Researcher: A proline at the start of a helix, just past a strand, marks this site on a zinc- or iron-chelating domain-containing protein from Pseudomonadota.

The target sequence is MGKKRNKPMERVCDGCTACCDGWVRITIDGQEAWPGHPCPHSTGSGCAIYENRPDDPCRQFWCGWMLPNSPLPDWIKPDEAKVMVLFAKLTWQSLPVDVALPVGKRIPPRALNWLKAFAEREMRPLIWAECIEENGELQKEQLLYAWGPPAFQQAVQQWQAEGRKLW

The starting minibinder, 69 residues long, is MEVEVTIYDEKNRVIERFVRKSLPEFLDELEKEVGGWYIEVKVRPDGILELETERDGEPVRIVVRPLSN

In silico complex, binder last:
Amino acid sequence: MGKKRNKPMERVCDGCTACCDGWVRITIDGQEAWPGHPCPHSTGSGCAIYENRPDDPCRQFWCGWMLPNSPLPDWIKPDEAKVMVLFAKLTWQSLPVDVALPVGKRIPPRALNWLKAFAEREMRPLIWAECIEENGELQKEQLLYAWGPPAFQQAVQQWQAEGRKLW
Amino acid sequence: MEVEVTIYDEKNRVIERFVRKSLPEFLDELEKEVGGWYIEVKVRPDGILELETERDGEPVRIVVRPLSN
Repeated sequence: MGKKRNKPMERVCDGCTACCDGWVRITIDGQEAWPGHPCPHSTGSGCAIYENRPDDPCRQFWCGWMLPNSPLPDWIKPDEAKVMVLFAKLTWQSLPVDVALPVGKRIPPRALNWLKAFAEREMRPLIWAECIEENGELQKEQLLYAWGPPAFQQAVQQWQAEGRKLW
Repeated sequence: MEVEVTIYDEKNRVIERFVRKSLPEFLDELEKEVGGWYIEVKVRPDGILELETERDGEPVRIVVRPLSN
């Protein structure tokens, strides 16, 4: 009896270090990582403590591209498309709200346009960031953009004014 | 809180400026104009919203600023 017809459906993190390099803001051993200020264990090509990564935040983190049955096409892998998608980080009027973070200063137009079309088609408002660069250094604060119906914009403005962590 | 809405043309000249009683009131008006389509807004930490759109086929930039009395 043939027991398996399924191909492996899992993606692998083939050399991608986007989360360890600070493109998602994280704290490890009391030290923050953010764009331009990678995790202390990042080697630029991997994690120096990969086999002993802490569960929180490292082992528990899954970017949207890596999720089982991810709707993202293969080419939106974070280190290739220069964007990391985090699905359903927020909720607005019972709709999931996704977040897209650049791997770099800004999300390239091809990827951003795809994500905006996906968001509108699936009724998933989108928030994304762009890095601010001053004197050759990326700043911890980022520019915020929102893609959704006009009523969604009030919610985003309120979240930002409250200082709410959006990712 | 009242908001001031400023509409700029492509050369950054003010073509319209008015006040609304609140951000939701303005956003409701905008909703009727765009028919529920998604819009892109830059959301500043100081509470100012900036968006680009078209008015009679011409590009415009709309800036929505909270007013304090």

How do they meet?

Modeller: All structures and binding outcomes here are computed, not measured. The binder's third strand pairs with the target's backbone from Leu144 to Gly148, while its helix covers that proline, Pro150. Each step changes the best design so far, the template.

Researcher: What is the expected binding outcome of E31V with V41L?

Modeller: Probably diminished binding. Binder position 31, in the helix, still touches target Pro150, and strand position 41 still pairs with Ala146. However, the binder's Leu30 and Val34 lose Pro150, and its Leu27 loses Gln154. The helix may shift, but neither substitution can be singled out.

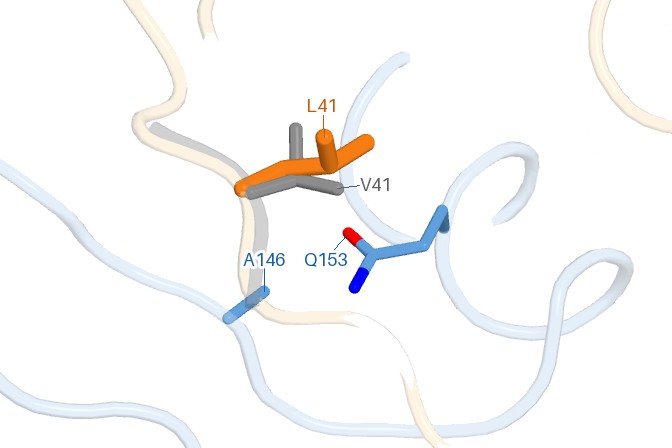
V41L beside target Ala146 and Gln153, with the old side chain gray, the new one orange and target residues blue. The close-ups each come from a single predicted structure, whose polar contacts are dashed; the text follows the consensus of the predictions, so the two can differ.

Researcher: Would I regret ordering Y38L, going by predicted binding?

Modeller: Probably; it gets much worse, with no reliable docking. The binder's loop residue Tyr38 rests against target Ala119, Glu120, Pro125, Trp147, Gly148 and Pro149. Leucine presumably cannot cover that surface as a broad ring does.

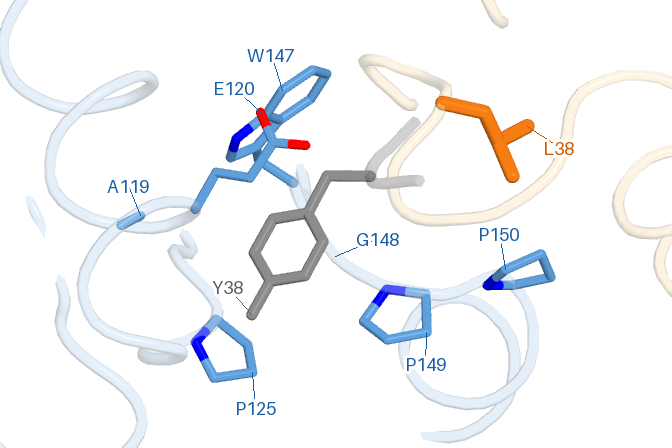
Y38L among target Glu120, Pro125, Trp147 and Pro149.

Researcher: Does P45I reduce the modelled affinity?

Modeller: Yes, it seems to fall sharply. The binder's loop residue Pro45 only grazes target Gln160. Isoleucine reaches Glu141, and binder Gly47 gains a backbone hydrogen bond to Gln157, but binder Val43 stops packing against Leu144. Proline's rigid ring may hold the strand's end in place.

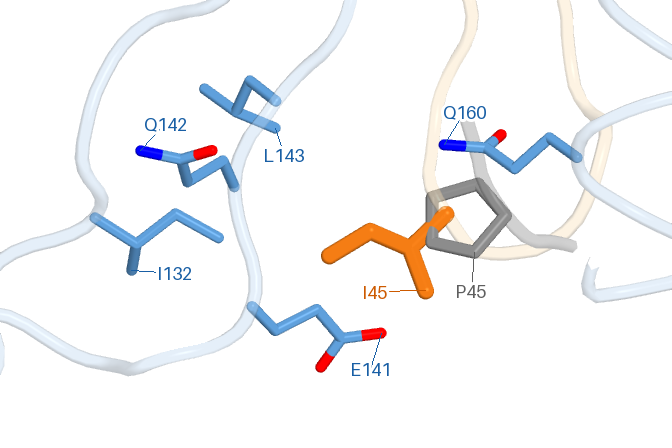
P45I near target Ile132, Glu141 and Gln160.

Researcher: Does G47S enhance predicted binding?

Modeller: No, it reduces it. Gly47, in the binder's fourth strand, brushes target Gln157, whereas serine finds no lasting partner. Binder Val43 picks up Gln160, but the backbone of binder Ile39 loses its hydrogen bond to Gln153.

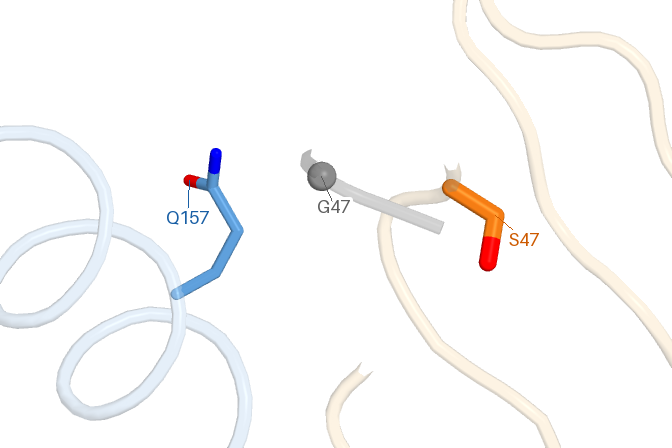
G47S near target Gln157.

Researcher: What is expected of G47A?

Modeller: Probably weaker binding. Alanine skims target Gln157 as glycine does, yet the same Ile39 hydrogen bond disappears. Since both replacements cost it, the binder may need glycine's small size or backbone freedom here.

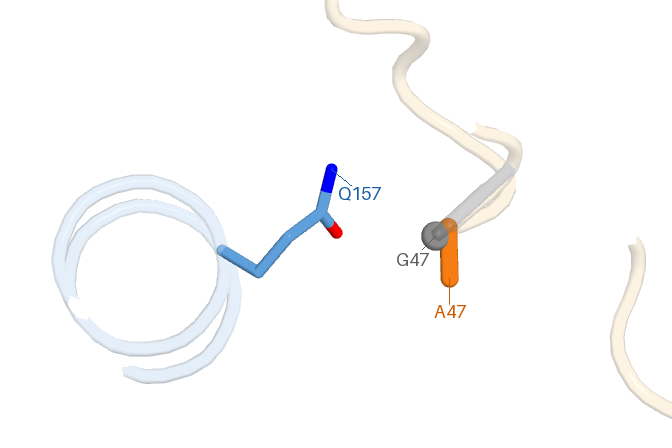
G47A near target Gln157.

Researcher: Is V43R an order I'd regret?

Modeller: No, it improves predicted binding and becomes the template. This binder strand position keeps its backbone pairing with target Leu144 and its packing against Leu144 and Val156. Arginine adds hydrogen bonds to Gln153, Gln157 and Gln160, and binder Glu40 gains contact with Tyr145. A longer side chain plausibly fills the space beside the target helix better.

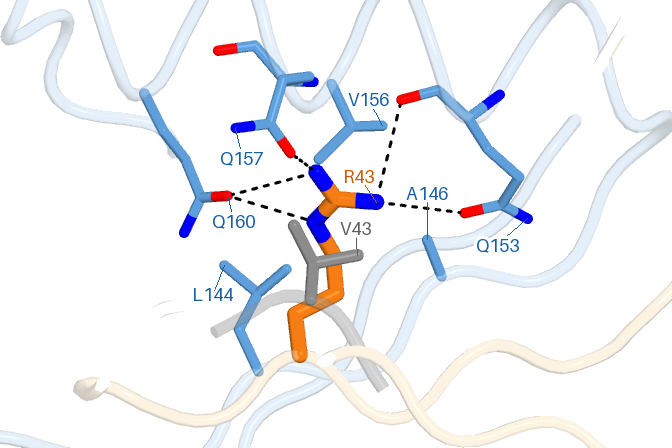
V43R beside target Leu144, Gln153, Val156, Gln157 and Gln160.

Researcher: Does P45R lower the computed affinity?

Modeller: Yes, steeply, and no convincing complex forms. In this template, binder Pro45 lies against target Glu141. Arginine might seem a natural partner for that acid, but its failure alongside isoleucine's suggests that the loop depends on proline's shape.

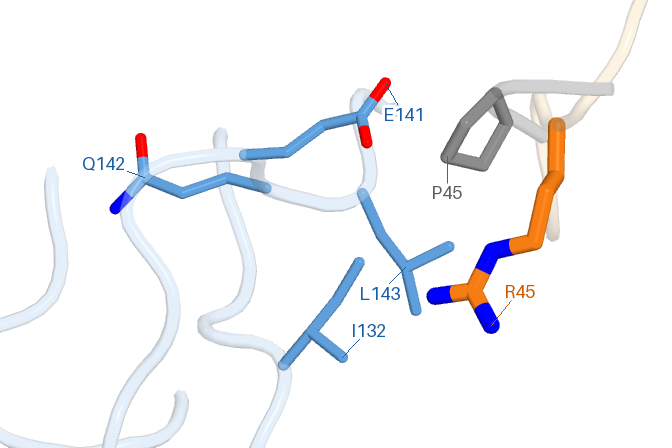
P45R laid onto the template's pose, near target Ile132 and Glu141.

Researcher: Does L30E strengthen modelled binding?

Modeller: No, it weakens it greatly, leaving the binder's placement uncertain. Leu30 in the binder's helix contacts target Pro150. A carboxylate is a poor match for that nonpolar ring, and it may also unsettle the binder's own packing.

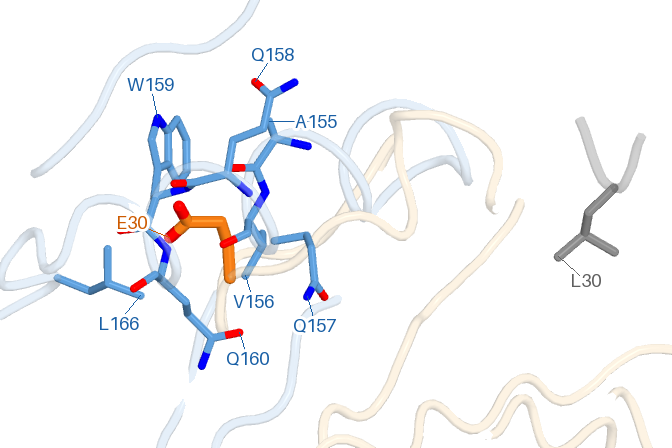
L30E laid onto the template's pose, with target Ala155 to Gln160 and Leu166 drawn.

Researcher: What binding outcome is predicted for L23Y with Y38E?

Modeller: Probably much diminished binding, with no trustworthy pose. In the template, binder Leu23 in the helix touches target Gln157, while Tyr38 covers the Pro125 and Trp147 patch and hydrogen-bonds to the backbone of Arg124. Glutamate removes the ring and puts a negative charge near target Glu120. That could be enough, though L23Y may contribute.

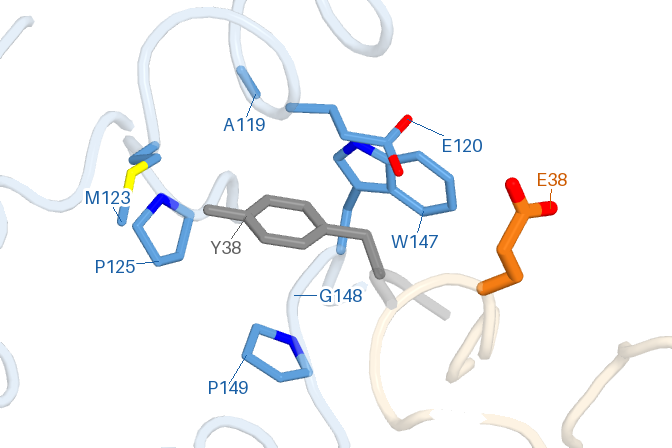
Y38E laid onto the template's pose, among target Glu120, Pro125 and Trp147.

Researcher: Would I be sorry to order E40S?

Modeller: Probably; predicted binding gets far worse. Glu40 on the binder's pairing strand forms a salt bridge with target Lys116 and lies against Trp128, Tyr145 and Trp147. Serine keeps only Trp147, and binder Arg43 loses its hydrogen bond to Gln160. Both charge and length likely matter.

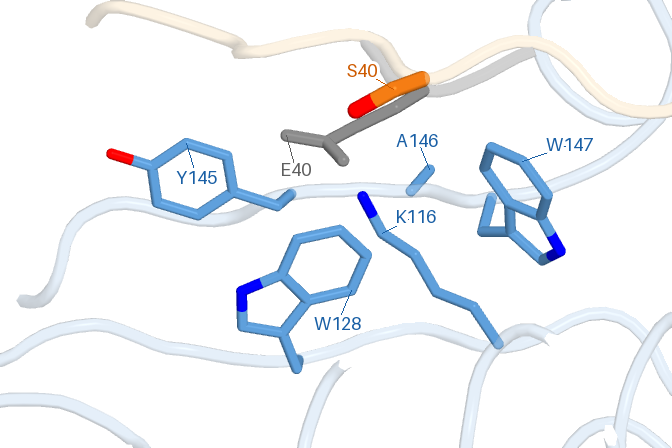
E40S beside target Lys116, Trp128, Tyr145 and Trp147.

Researcher: Do I39Q and L49H together reduce predicted affinity?

Modeller: Yes, it seems to drop heavily, and the binder finds no dependable position. Binder Ile39 pairs with target Gly148 and nestles against Pro150 and Gln153, while Leu49, on the next strand, hardly reaches Gln157. Making both more polar may disrupt the interface or the fold; their effects cannot be separated.

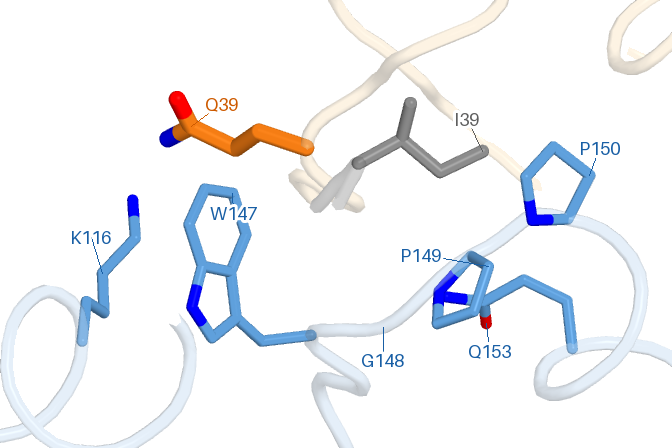
I39Q laid onto the template's pose, near target Gly148, Pro150 and Gln153.

Researcher: Does R43M enhance computed binding?

Modeller: No, it is essentially unaltered, so arginine stays. Methionine keeps the backbone pairing and lies against target Leu144, Val156 and Gln157, without arginine's side-chain hydrogen bonds. This suggests that reach and packing count for more here than charge.

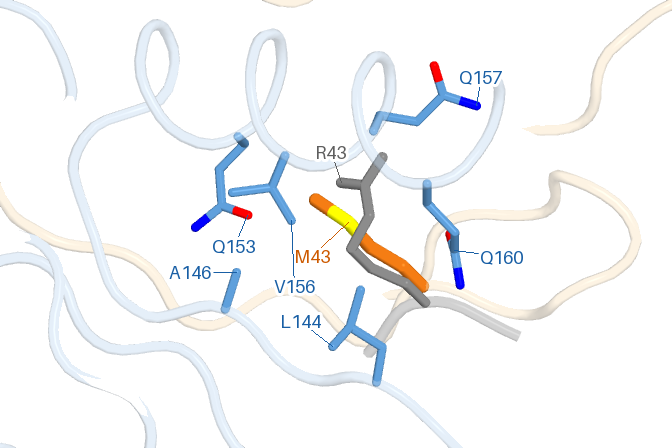
R43M beside target Leu144, Val156 and Gln157.

Researcher: What is the expected outcome of L51I with V63I?

Modeller: Probably improved binding, and both enter the template. These positions, on the binder's fourth and fifth strands, have no steady hold on the target before or after, and binder Arg43 even loses its hydrogen bond to Gln160. The contacts don't explain the gain. Better internal packing is possible, from either substitution or both.

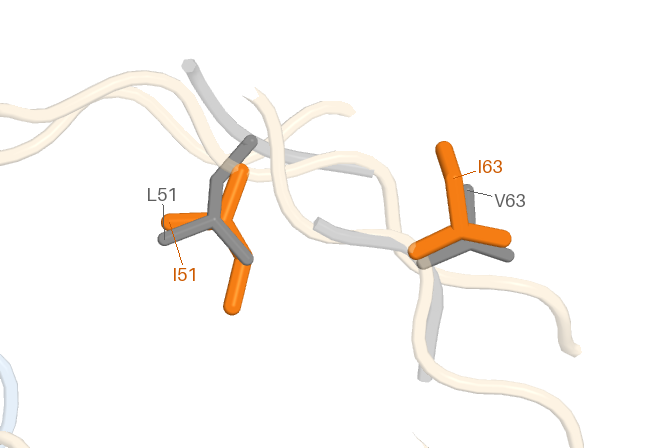
L51I and V63I, with no target residue close enough to draw.

Researcher: Would I regret ordering V41L on its own?

Modeller: Not really; predicted binding is about unchanged, and the template keeps valine. Either side chain pairs with target Ala146 and touches Gln153. Binder Leu27 gains Pro150, while Arg43 trades packing against Gln157 for a hydrogen bond to Gln160. This casts suspicion on E31V in the earlier pair, although the template has since changed.

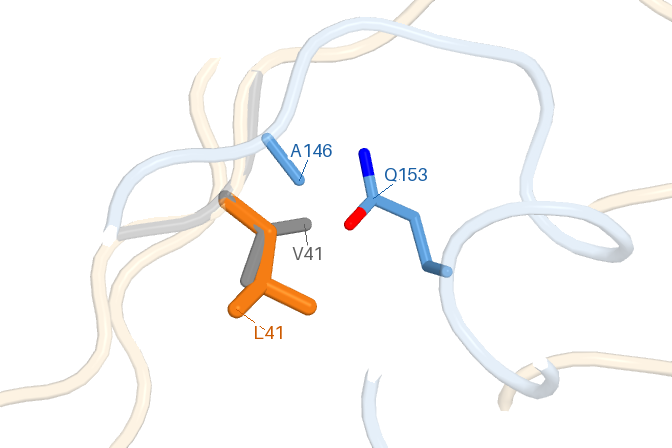
V41L beside target Ala146 and Gln153.

Researcher: Does E31A reduce the modelled affinity?

Modeller: No, it seems steady, and the template stays. Alanine still touches target Pro150 but gives up glutamate's hydrogen bond to the backbone of Ala151, so that bond looks dispensable. Binder Leu27 loses Gln153 and Leu30 loses Pro150, without evident cost. If valine is harmful here, the reason may be its branching, which helices tolerate poorly.

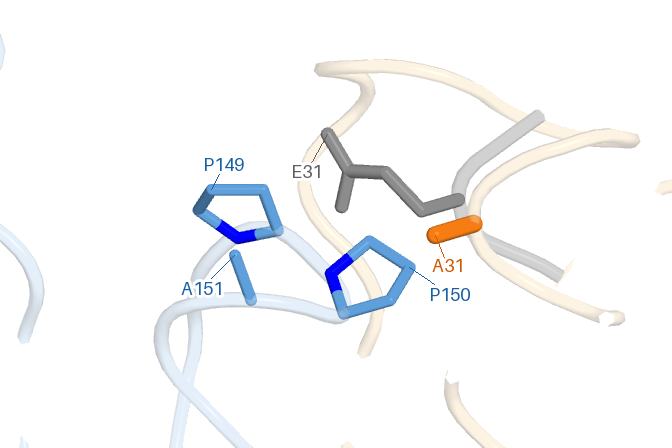
E31A near target Pro149, Pro150 and Ala151.

Researcher: Does L27F enhance predicted binding?

Modeller: Yes, it does, and it joins the template. Leu27 in the binder's helix meets target Gln153 and Gln154. Phenylalanine keeps both and extends to Pro150, although binder Arg43 stops packing against Gln157. Aromatic rings sit well against proline, which may account for the improvement.

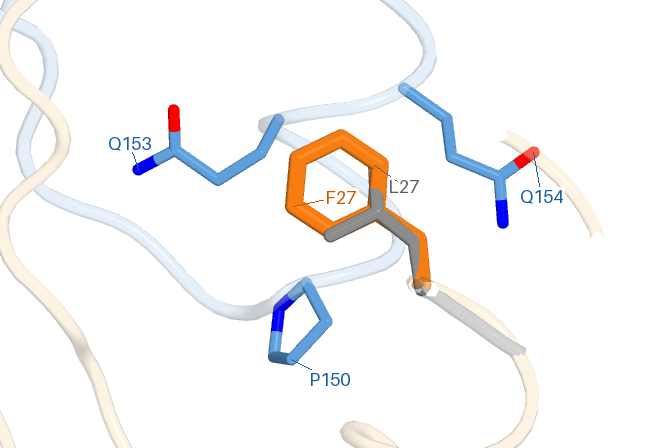
L27F beside target Pro150, Gln153 and Gln154.

Researcher: What binding outcome is expected for K42N?

Modeller: Probably diminished binding, so lysine stays. Lys42 on the binder's pairing strand stretches across target Leu143 and Tyr145, whereas asparagine reaches only Tyr145. Lysine's long hydrocarbon stem seems to be the useful part.

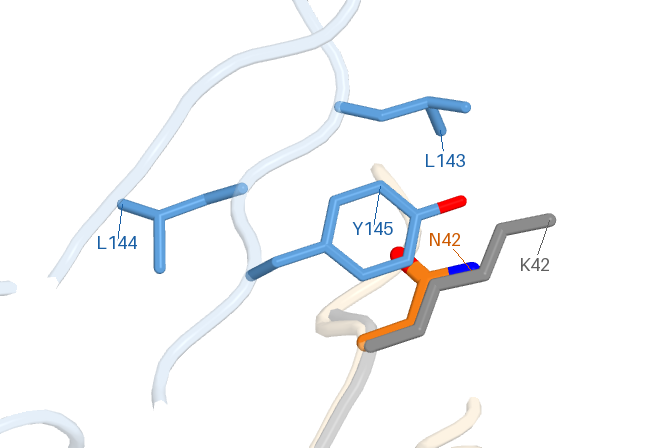
K42N beside target Leu143, Leu144 and Tyr145.

Researcher: Which design comes out best overall?

Modeller: The one carrying L27F, V43R, L51I and V63I. It is predicted to bind far better than the start, with a confidently modelled interface.

Its sequence is MEVEVTIYDEKNRVIERFVRKSLPEFFDELEKEVGGWYIEVKRRPDGILEIETERDGEPVRIIVRPLSN

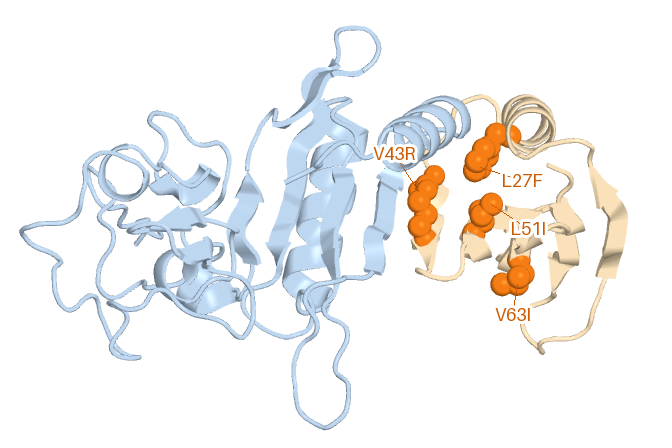
The final complex, with the target pale blue, the binder pale orange and the side chains that differ from the start as orange spheres.

Researcher: So what does this target want from a binder?

Modeller: The predictions favor a strand that pairs through binder positions 39, 41 and 43 with target Gly148, Ala146 and Leu144. Along it, they favor Glu40 facing Lys116, the long Lys42 over Leu143 and Tyr145, and a long side chain at 43, either arginine or methionine. Valine or leucine serves at 41.

Around target Pro150, they favor nonpolar cover from binder Phe27, Leu30 and probably Ile39, with Tyr38's ring on the neighboring Pro125 and Trp147 patch. Away from the interface, the pair Ile51 and Ile63 is preferred.

They argue against removing the ring at binder position 38, putting an acid at 30, shortening 40 or 42, and replacing Pro45 or Gly47, which appear to matter more than their light contacts suggest.